User: What is the target, and where does the binder sit?

Reply: It is a bacterial PepSY domain-containing protein, possibly just one domain of it. The binder, a nanobody, is modelled against a strand, its adjoining loops and the end of a helix.

User: Here are the sequences.

Target: MARTLRTCAAALVTSAAIAFTALAEAKPSNKWRVEFDGGADSDGTIVLRITPQGGMPLDATIAITDGTGENSVAKAVVKALQEQLPEDGFHVERDDGEDVLIKKKRGSADFDLEVVSNTVKGVDIDLDRE

Starting nanobody: QVQLQESGGGLVQAGGSLRLSCAASGTTSRIDKMGWYRQAPGKEREFVATITRGGKEYYADSVKGRFTISRDNAKNTVYLQMNSLKPEDTAVYYCAVSLGRSLWDLYWGQGTQVTVSS

In silico complex, binder last:
């Protein structure tokens, strides 16, 4: 949530103790960007979870081999997502070499995206809703 | 058309166990994922667990390690074994199924009440 919860001059009533949660919270979107930084310094797997709003989650598993460069990681992720996601619900493409775009198709629900696990050393993953 | 019949809900003391069942009938050949959602009073319906036809299991973090989902494909029935129950698990539990590979086009059961007393 981009809006700041700065309380103004009012008493410093700390209601903040409970509202910690949601910074990393998934919010559904029609499009997500997956940004990769770095190449693989190990064998490993990346697991991404796609959850349509009101729907059921699906884990996509991507195997990465040691020495895979940043652009090749993105390419492997695109291939795995195209194979594992329902084709009539999602369009997946590579953007700028090292980014992956995941877009819902017409008639599908907006979706949440999360990184369930990443065991590939050297590869950092950032998610951005678009 | 798919019909879903839940059973196994009830009242149980904290720390106890319950097993929910949901039998699907009707045009069941296209069912892929079967699962459970729950809704506590005043809260939104939340995901609990699903299982694919091939047996892959998904769990919400709040139930992982305590609940186990399973299915019997021959009976078109999904089960939820709920162990180490807490008062926070009190909710109406709904069975849901997906058709084909869709993740969002779901059929829903009528729900069964689970109440966990302290």
């Amino acid at each position: 949530m981009a809006r700041t919860l700065r309380t103004c001059a009012a008493a410093l009533v700390t209601s903040a103790a409970i509202a910690f949660t949601a910074l990393a919270e998934a919010k559904p979107s029609n499009k997500w960007r997956v940004e990769f930084d770095g190449g693989a310094d190990s064998d490993g797997t990346i697991v991404l979870r796609i959850t349509p709003q009101g729907g059921m989650p699906l884990d996509a598993t991507i195997a990465i081999t040691d020495g895979t460069g940043e652009n090749s990681v993105a390419k492997a992720v695109v291939k795995a997502l195209q194979e594992q996601l329902p084709e009539d619900g999602f369009h997946v493409e590579r953007d700028d070499g090292e980014d992956v775009l995941i877009k819902k198709k017409r008639g599908s629900a907006d979706f949440d995206l999360e990184v369930v696990s990443n065991t590939v050393k050297g590869v950092d993953i950032d998610l951005d809703r678009e | 058309q798919v019909q879903l019949q839940e059973s196994g809900g009830g009242l149980v003391q904290a720390g106890g166990s319950l097993r929910l069942s949901c039998a699907a009938s009707g045009t069941t050949s296209r069912i892929d994922k079967m699962g459970w959602y729950r809704q506590a009073p005043g809260k939104e319906r939340e995901f609990v667990a699903t299982i694919t036809r091939g047996g892959k299991e998904y769990y919400a973090d709040s139930v992982k390690g305590r609940f186990t989902i399973s299915r019997d494909n021959a009976k078109n029935t999904v089960y939820l074994q709920m162990n180490s129950l807490k008062p926070e698990d009190t909710a109406v539990y709904y069975c849901a199924v997906s058709l084909g590979r869709s993740l969002w086009d779901l059929y829903w059961g009528q729900g069964t009440q689970v109440t966990v007393s302290s």

How should I read the results?

Reply: All structures and binding effects are computed estimates, not measurements. Numbering runs sequentially along each chain, without an antibody scheme. Residues are the binder's unless marked as the target's. Each candidate is compared with the parent, the best design so far.

User: After Lys56Tyr, Tyr59Asp, Leu103Trp and Leu106Gln, how well does the nanobody bind?

Reply: Probably far less well, with no reliable placement. In the parent, CDR2's Lys56 meets target Asp59, and Tyr59 grazes target Arg49. In CDR3, Leu103 rests against target Pro52, Leu58 and Pro86, and Leu106 against target Gly55 and Met56. No single substitution can be blamed.

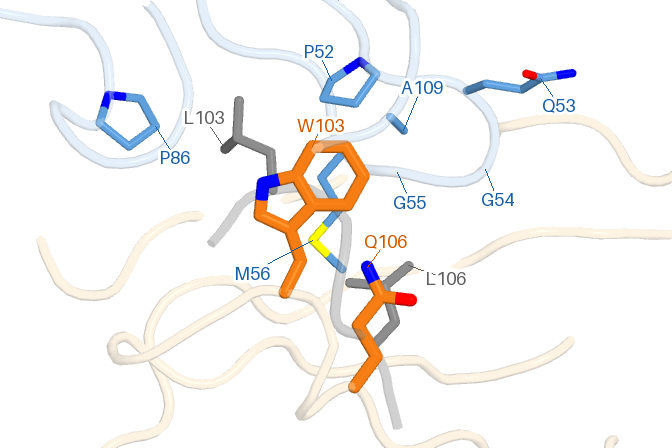
Leu103Trp and Leu106Gln overlaid on the parent's pose near target Pro52 and Met56, with old side chains gray, new ones orange and target residues blue. Each close-up shows one of several predicted models, with close polar atoms joined by dashes; the description keeps to bonds found in a majority of the models.

User: Do Tyr58Val and Tyr59Gln leave affinity intact?

Reply: Predicted affinity actually increases, making this the parent. CDR2's Tyr58 lies along target Pro57, Leu58 and Asp59; valine contacts target Arg49, Pro57 and Asp59. Lys56 takes over tyrosine's hydrogen bond to the target Asp59 backbone, and Gln59's backbone bonds to target Arg49, although Lys33 loses its bond to target Pro57. The pair may fit this strand more closely.

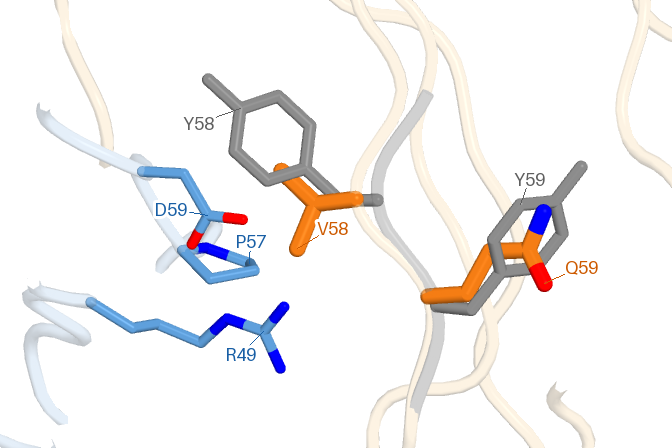
Tyr58Val and Tyr59Gln beside target Arg49, Pro57 and Asp59, with the old binder overlaid on the new pose.

User: How do Thr50Ser and Ser98Pro alter recognition?

Reply: Predicted recognition is about the same, so the parent stays. In CDR2, serine keeps threonine's contact with target Met56, which CDR3's Pro98 touches more fully than Ser98. Arg101 loses its hydrogen bonds to the backbone of target Glu83, Gln84 and Leu85, so these may be dispensable or offset.

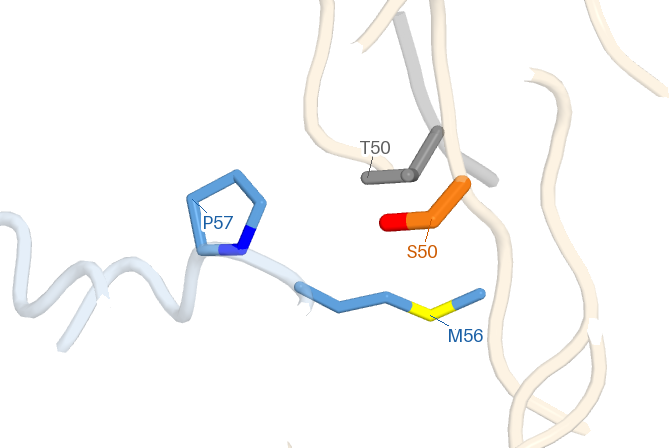
Thr50Ser beside target Met56 and Pro57.

User: Can I order Val58Glu with Leu103Phe without losing binding?

Reply: No, binding likely drops sharply, and the complex becomes uncertain. Glutamate brings negative charge to where valine meets target Asp59, while phenylalanine may crowd leucine's space between target Pro52, Leu58 and Pro86. Either could be responsible.

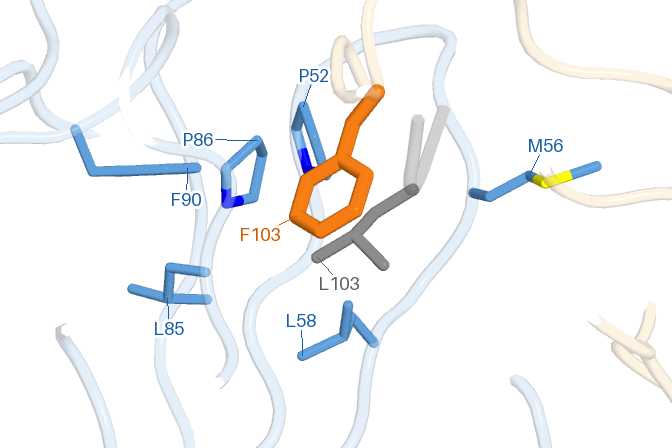
Leu103Phe among target Pro52, Leu58 and Pro86.

User: What happens to affinity with Gly35Met, Thr50Val, Val58Tyr and Trp104Tyr?

Reply: Predicted affinity falls steeply, without a dependable pose. CDR1's Gly35 and CDR2's Thr50 border target Met56, and Val58 lies on the strand. CDR3's Trp104 spans target Pro52, Pro86, Gly89 and Phe90. Crowding or a smaller ring might hurt, but the effects are inseparable.

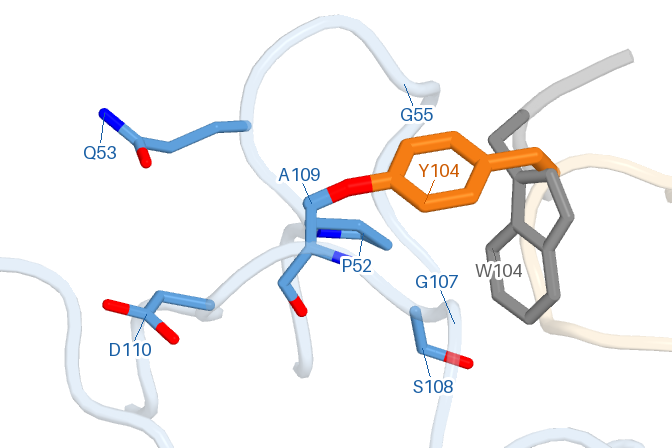
Trp104Tyr near target Pro52 and Ser108.

User: How well does it bind after Lys33Arg and Leu103Thr?

Reply: Probably much more weakly, with no clear docking. CDR1's Lys33 leans on target Met56, and arginine keeps its charge. Threonine is shorter and more polar than Leu103, so it may cover the hydrophobic patch around target Leu58 poorly, though neither change is isolated.

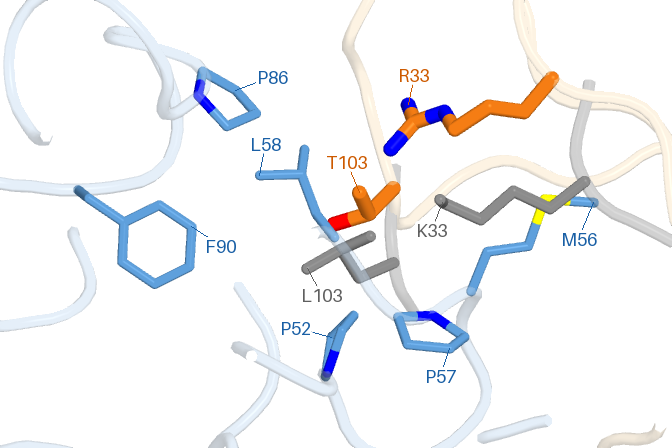
Leu103Thr and Lys33Arg near target Met56, Leu58 and Pro86.

User: Does affinity survive Met34Ile, Ala96Met, Trp104Leu and Leu106Thr?

Reply: No, computed affinity drops heavily and the placement is unresolved. Met34 in CDR1 and Ala96 in CDR3 only skim target Met56. Shrinking Trp104 and Leu106 plausibly removes cover from target Pro86 and Met56, respectively, but the cause remains open.

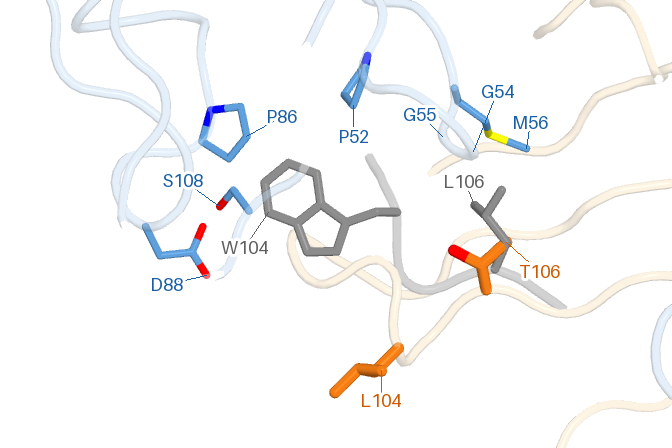
Trp104Leu and Leu106Thr overlaid on the parent's pose near target Met56 and Pro86.

User: How does Leu103Trp alone affect recognition?

Reply: Predicted recognition worsens greatly, leaving no credible pose. Leucine nestles among target Pro52, Leu58 and Pro86 while its backbone hydrogen-bonds to that of target Met56. Tryptophan is also hydrophobic, so the likely problem is fit: its large ring may push the backbones apart.

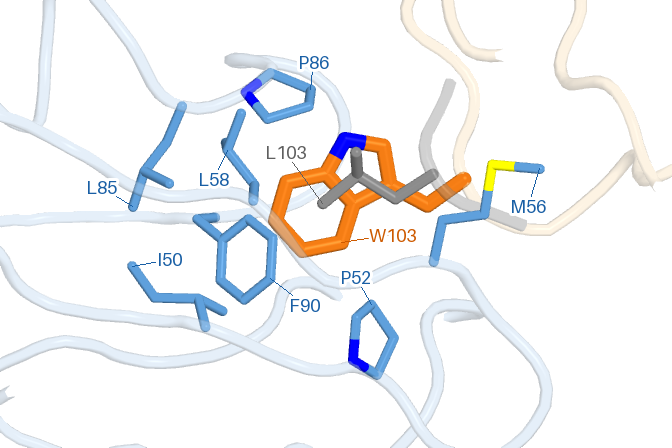
Leu103Trp among target Pro52, Leu58 and Pro86.

User: Can I order Leu106Asn without risking binding?

Reply: No, a large loss is expected, and the nanobody has no settled position. Leu106 covers target Gly55 and Met56. Asparagine is similar in size but polar, suggesting this spot needs hydrocarbon.

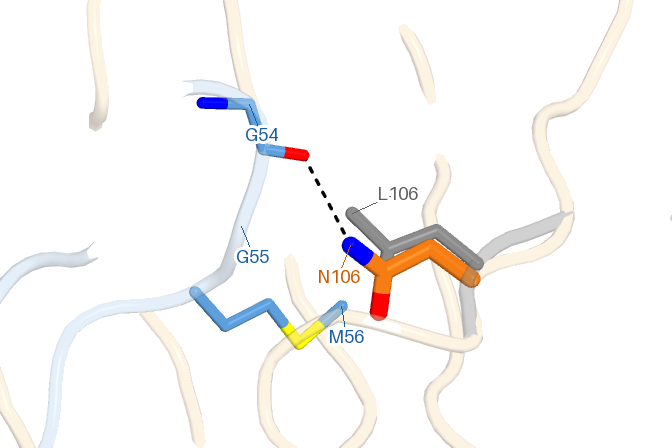
Leu106Asn beside target Gly55 and Met56.

User: What do Lys33Phe, Lys56Val, Arg101Leu and Tyr107Trp do to affinity?

Reply: Predicted affinity falls. The pose shifts, with Phe33 still against target Met56. Val56 loses lysine's hydrogen bond to target Asp59, and Leu101 loses arginine's bonds to the target helix end; neither hydrocarbon side chain can form them. CDR3's position 107 makes no lasting contact either way. Target Leu58 gains Val58 but loses Leu103, and Tyr37 stops packing against target Met56. These losses may add up.

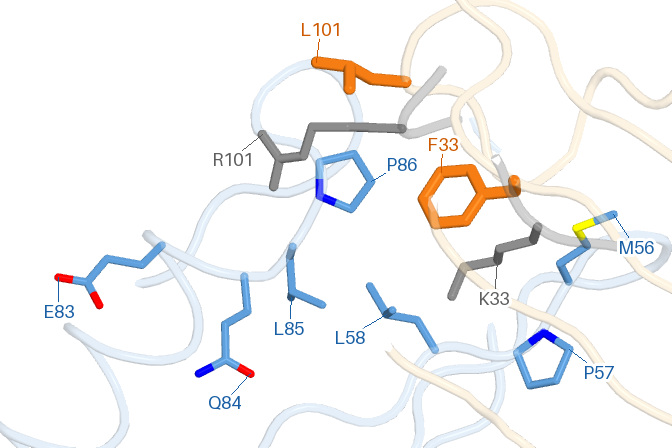
Arg101Leu and Lys33Phe near target Met56, Gln84 and Pro86.

User: After Lys33Leu and Val58Glu, how well does it bind?

Reply: Probably far worse, with no trustworthy arrangement. Lys33 contacts target Met56, and Val58 touches target Arg49, Pro57 and Asp59. Glutamate again accompanies a large loss, perhaps through repulsion by that aspartate, but again it has company.

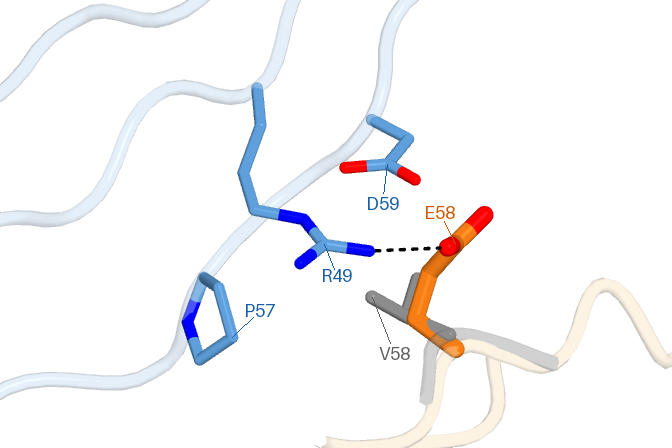
Val58Glu beside target Arg49, Pro57 and Asp59.

User: Does Val58Ile preserve affinity?

Reply: Modelled affinity improves, and this becomes the parent. Isoleucine keeps valine's contacts with target Pro57 and Asp59 and trades target Arg49 for target Leu58. Its extra carbon plausibly extends hydrophobic packing while retaining the branching near the backbone that suits strands.

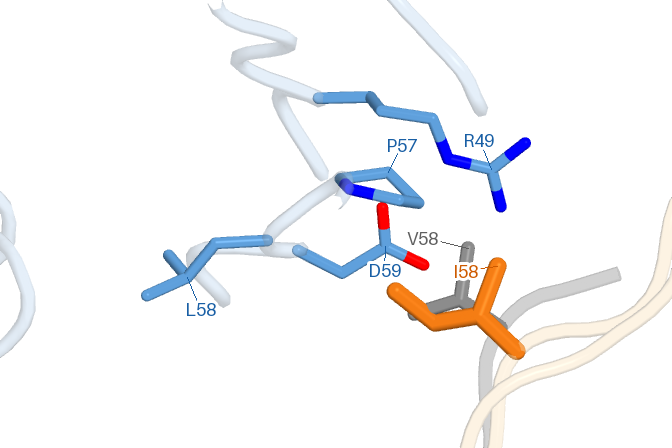
Val58Ile against target Pro57, Leu58 and Asp59.

User: How does Arg53Ser change recognition?

Reply: Predicted recognition is essentially unchanged, so the parent stays. Neither residue at this CDR2 position holds a contact with the target, which probably explains the tolerance. Trp104 picks up target Pro86 without evident benefit.

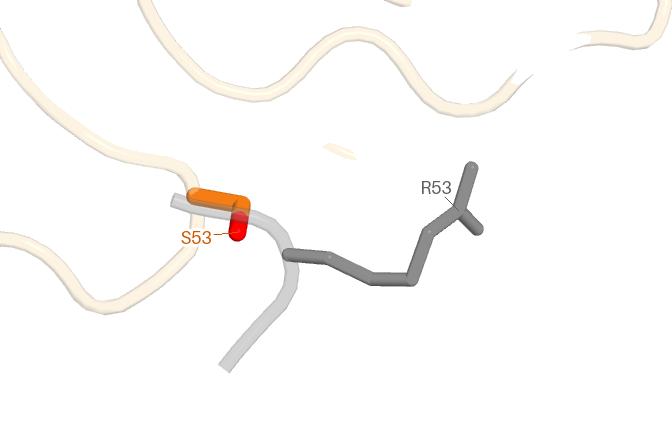
Arg53Ser, with no target residue close enough to draw.

User: Is Leu106Gly safe to order?

Reply: No, binding likely collapses, and no convincing complex emerges. Glycine removes the side chain resting on target Met56 and adds flexibility. Together with asparagine's result, this suggests the methionine needs hydrophobic cover.

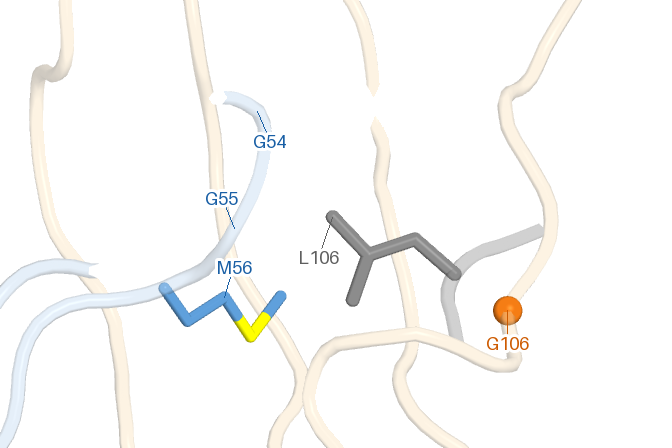
Leu106Gly overlaid on the parent's pose beside target Gly55 and Met56.

User: What happens to affinity with Ile58Leu and Leu103Phe?

Reply: Predicted affinity plunges, and the docking is indeterminate. Ile58 lines target Pro57, Leu58 and Asp59, while Leu103 meets target Pro52 and Leu58. Both replacements are hydrophobic, pointing to shape, though either could be the cause.

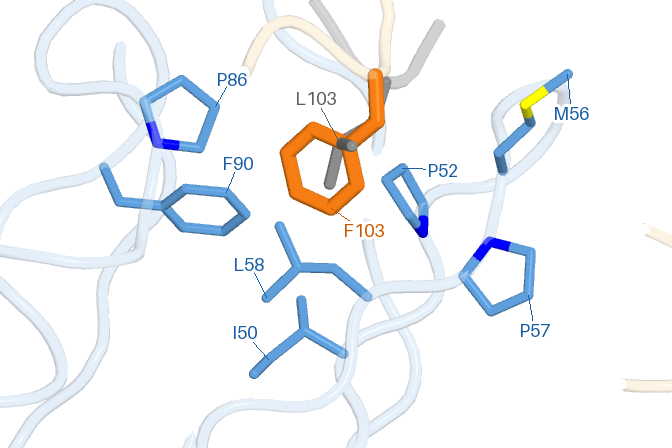
Leu103Phe near target Pro52, Leu58 and Pro86.

User: How well does it bind after Asp32Glu, Lys33His, Arg53Ser and Ser98Ala?

Reply: Probably better, and this candidate becomes the parent. Where Lys33 touches target Met56, histidine touches target Leu58, and Trp104 gains target Pro86. Positions 32, in CDR1, and 53 make no persistent contact, and Ala98 gives up serine's faint one with target Met56. A compact, mostly neutral ring may suit this hydrophobic surface, but histidine cannot be credited alone.

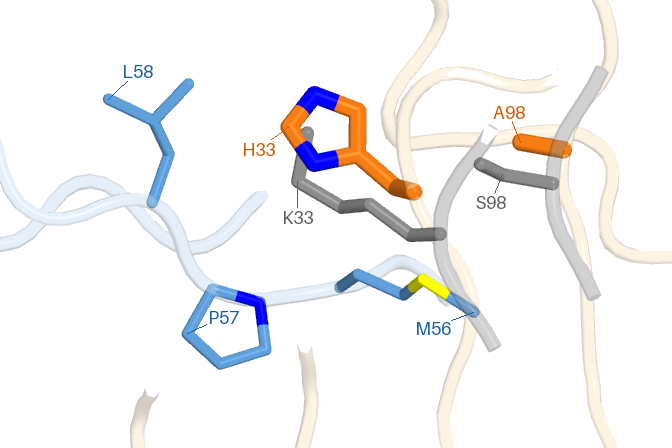
Lys33His and Ser98Ala near target Met56, Pro57 and Leu58.

User: Do Lys56Trp, Val97Pro, Ala98Tyr and Leu103Ile keep affinity intact?

Reply: No, predicted affinity drops severely, with no assured pose. Lys56 bonds to the target Asp59 backbone, CDR3's Val97 brushes target Met56, and Ala98 lacks a stable contact. Isoleucine alters the branching that Leu103 presents to target Pro52, Leu58 and Pro86, while proline and the added rings could distort the loops. The blame cannot be divided.

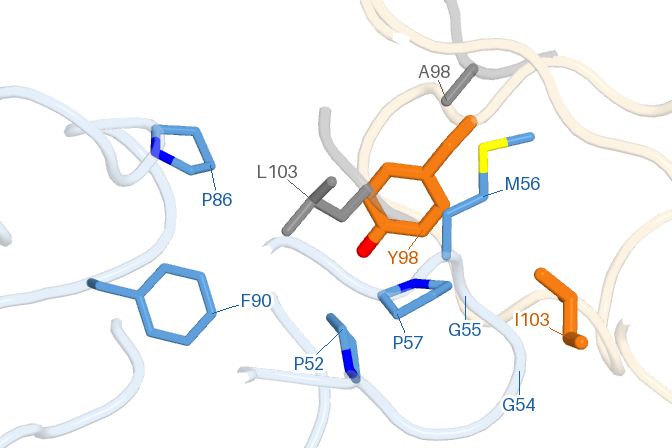
Leu103Ile and Ala98Tyr overlaid on the parent's pose near target Met56 and Pro86.

User: How do Gly35Lys and Leu103Val alter recognition?

Reply: Predicted recognition is far worse, and the binding position is unclear. Lysine adds bulk and charge where Gly35 just reaches target Met56. Valine may be too short for Leu103's contacts with target Pro52, Leu58 and Pro86. Either could matter.

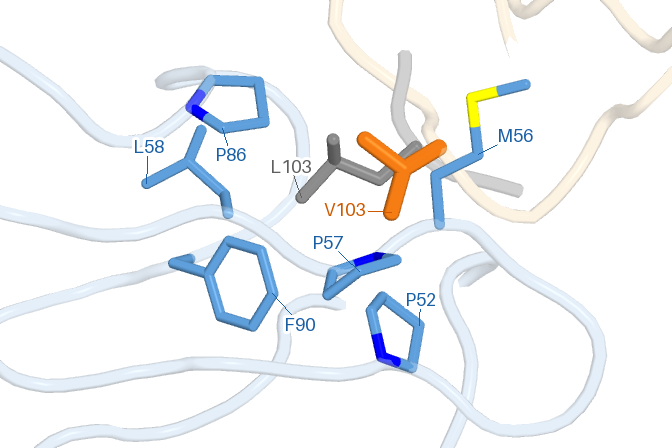
Leu103Val overlaid on the parent's pose among target Pro52, Leu58 and Pro86.

User: Which design is best overall?

Reply: The one carrying Asp32Glu, Lys33His, Arg53Ser, Tyr58Ile, Tyr59Gln and Ser98Ala. It is predicted to bind far better than the start, with a confidently modelled interface.

Final nanobody: QVQLQESGGGLVQAGGSLRLSCAASGTTSRIEHMGWYRQAPGKEREFVATITSGGKEIQADSVKGRFTISRDNAKNTVYLQMNSLKPEDTAVYYCAVALGRSLWDLYWGQGTQVTVSS

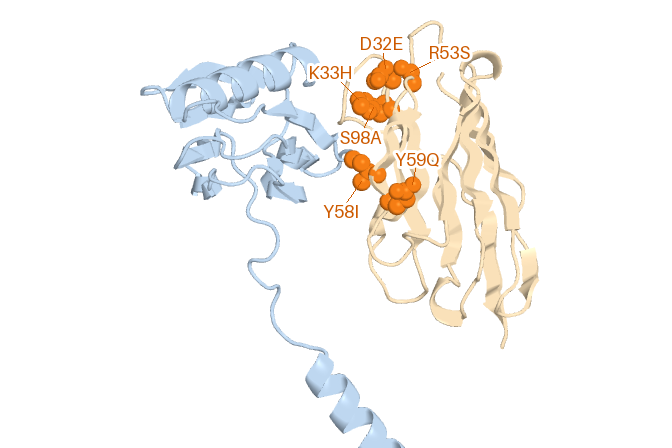
The final complex, with the target pale blue, the binder pale orange and side chains differing from the start as orange spheres.

User: What does this target want from a binder?

Reply: The predictions favor closely fitted hydrophobic side chains: Leu103 among target Pro52, Leu58 and Pro86, Leu106 over target Met56, and Ile58 along the strand. The best design also has Trp104 on target Pro86, His33 on target Leu58, Thr50 on target Met56 and framework Phe47 on target Pro57. Tyr37, Lys56 and Arg101 hydrogen-bond to the target backbone, though Arg101's bonds can go without clear cost. Position 53 tolerates serine.

The clearest predicted things to avoid are tryptophan at 103 and asparagine or glycine at 106. Other replacements at 103 or 104, glutamate at 58 and bulk at 35 are also suspect, but appear only in combinations.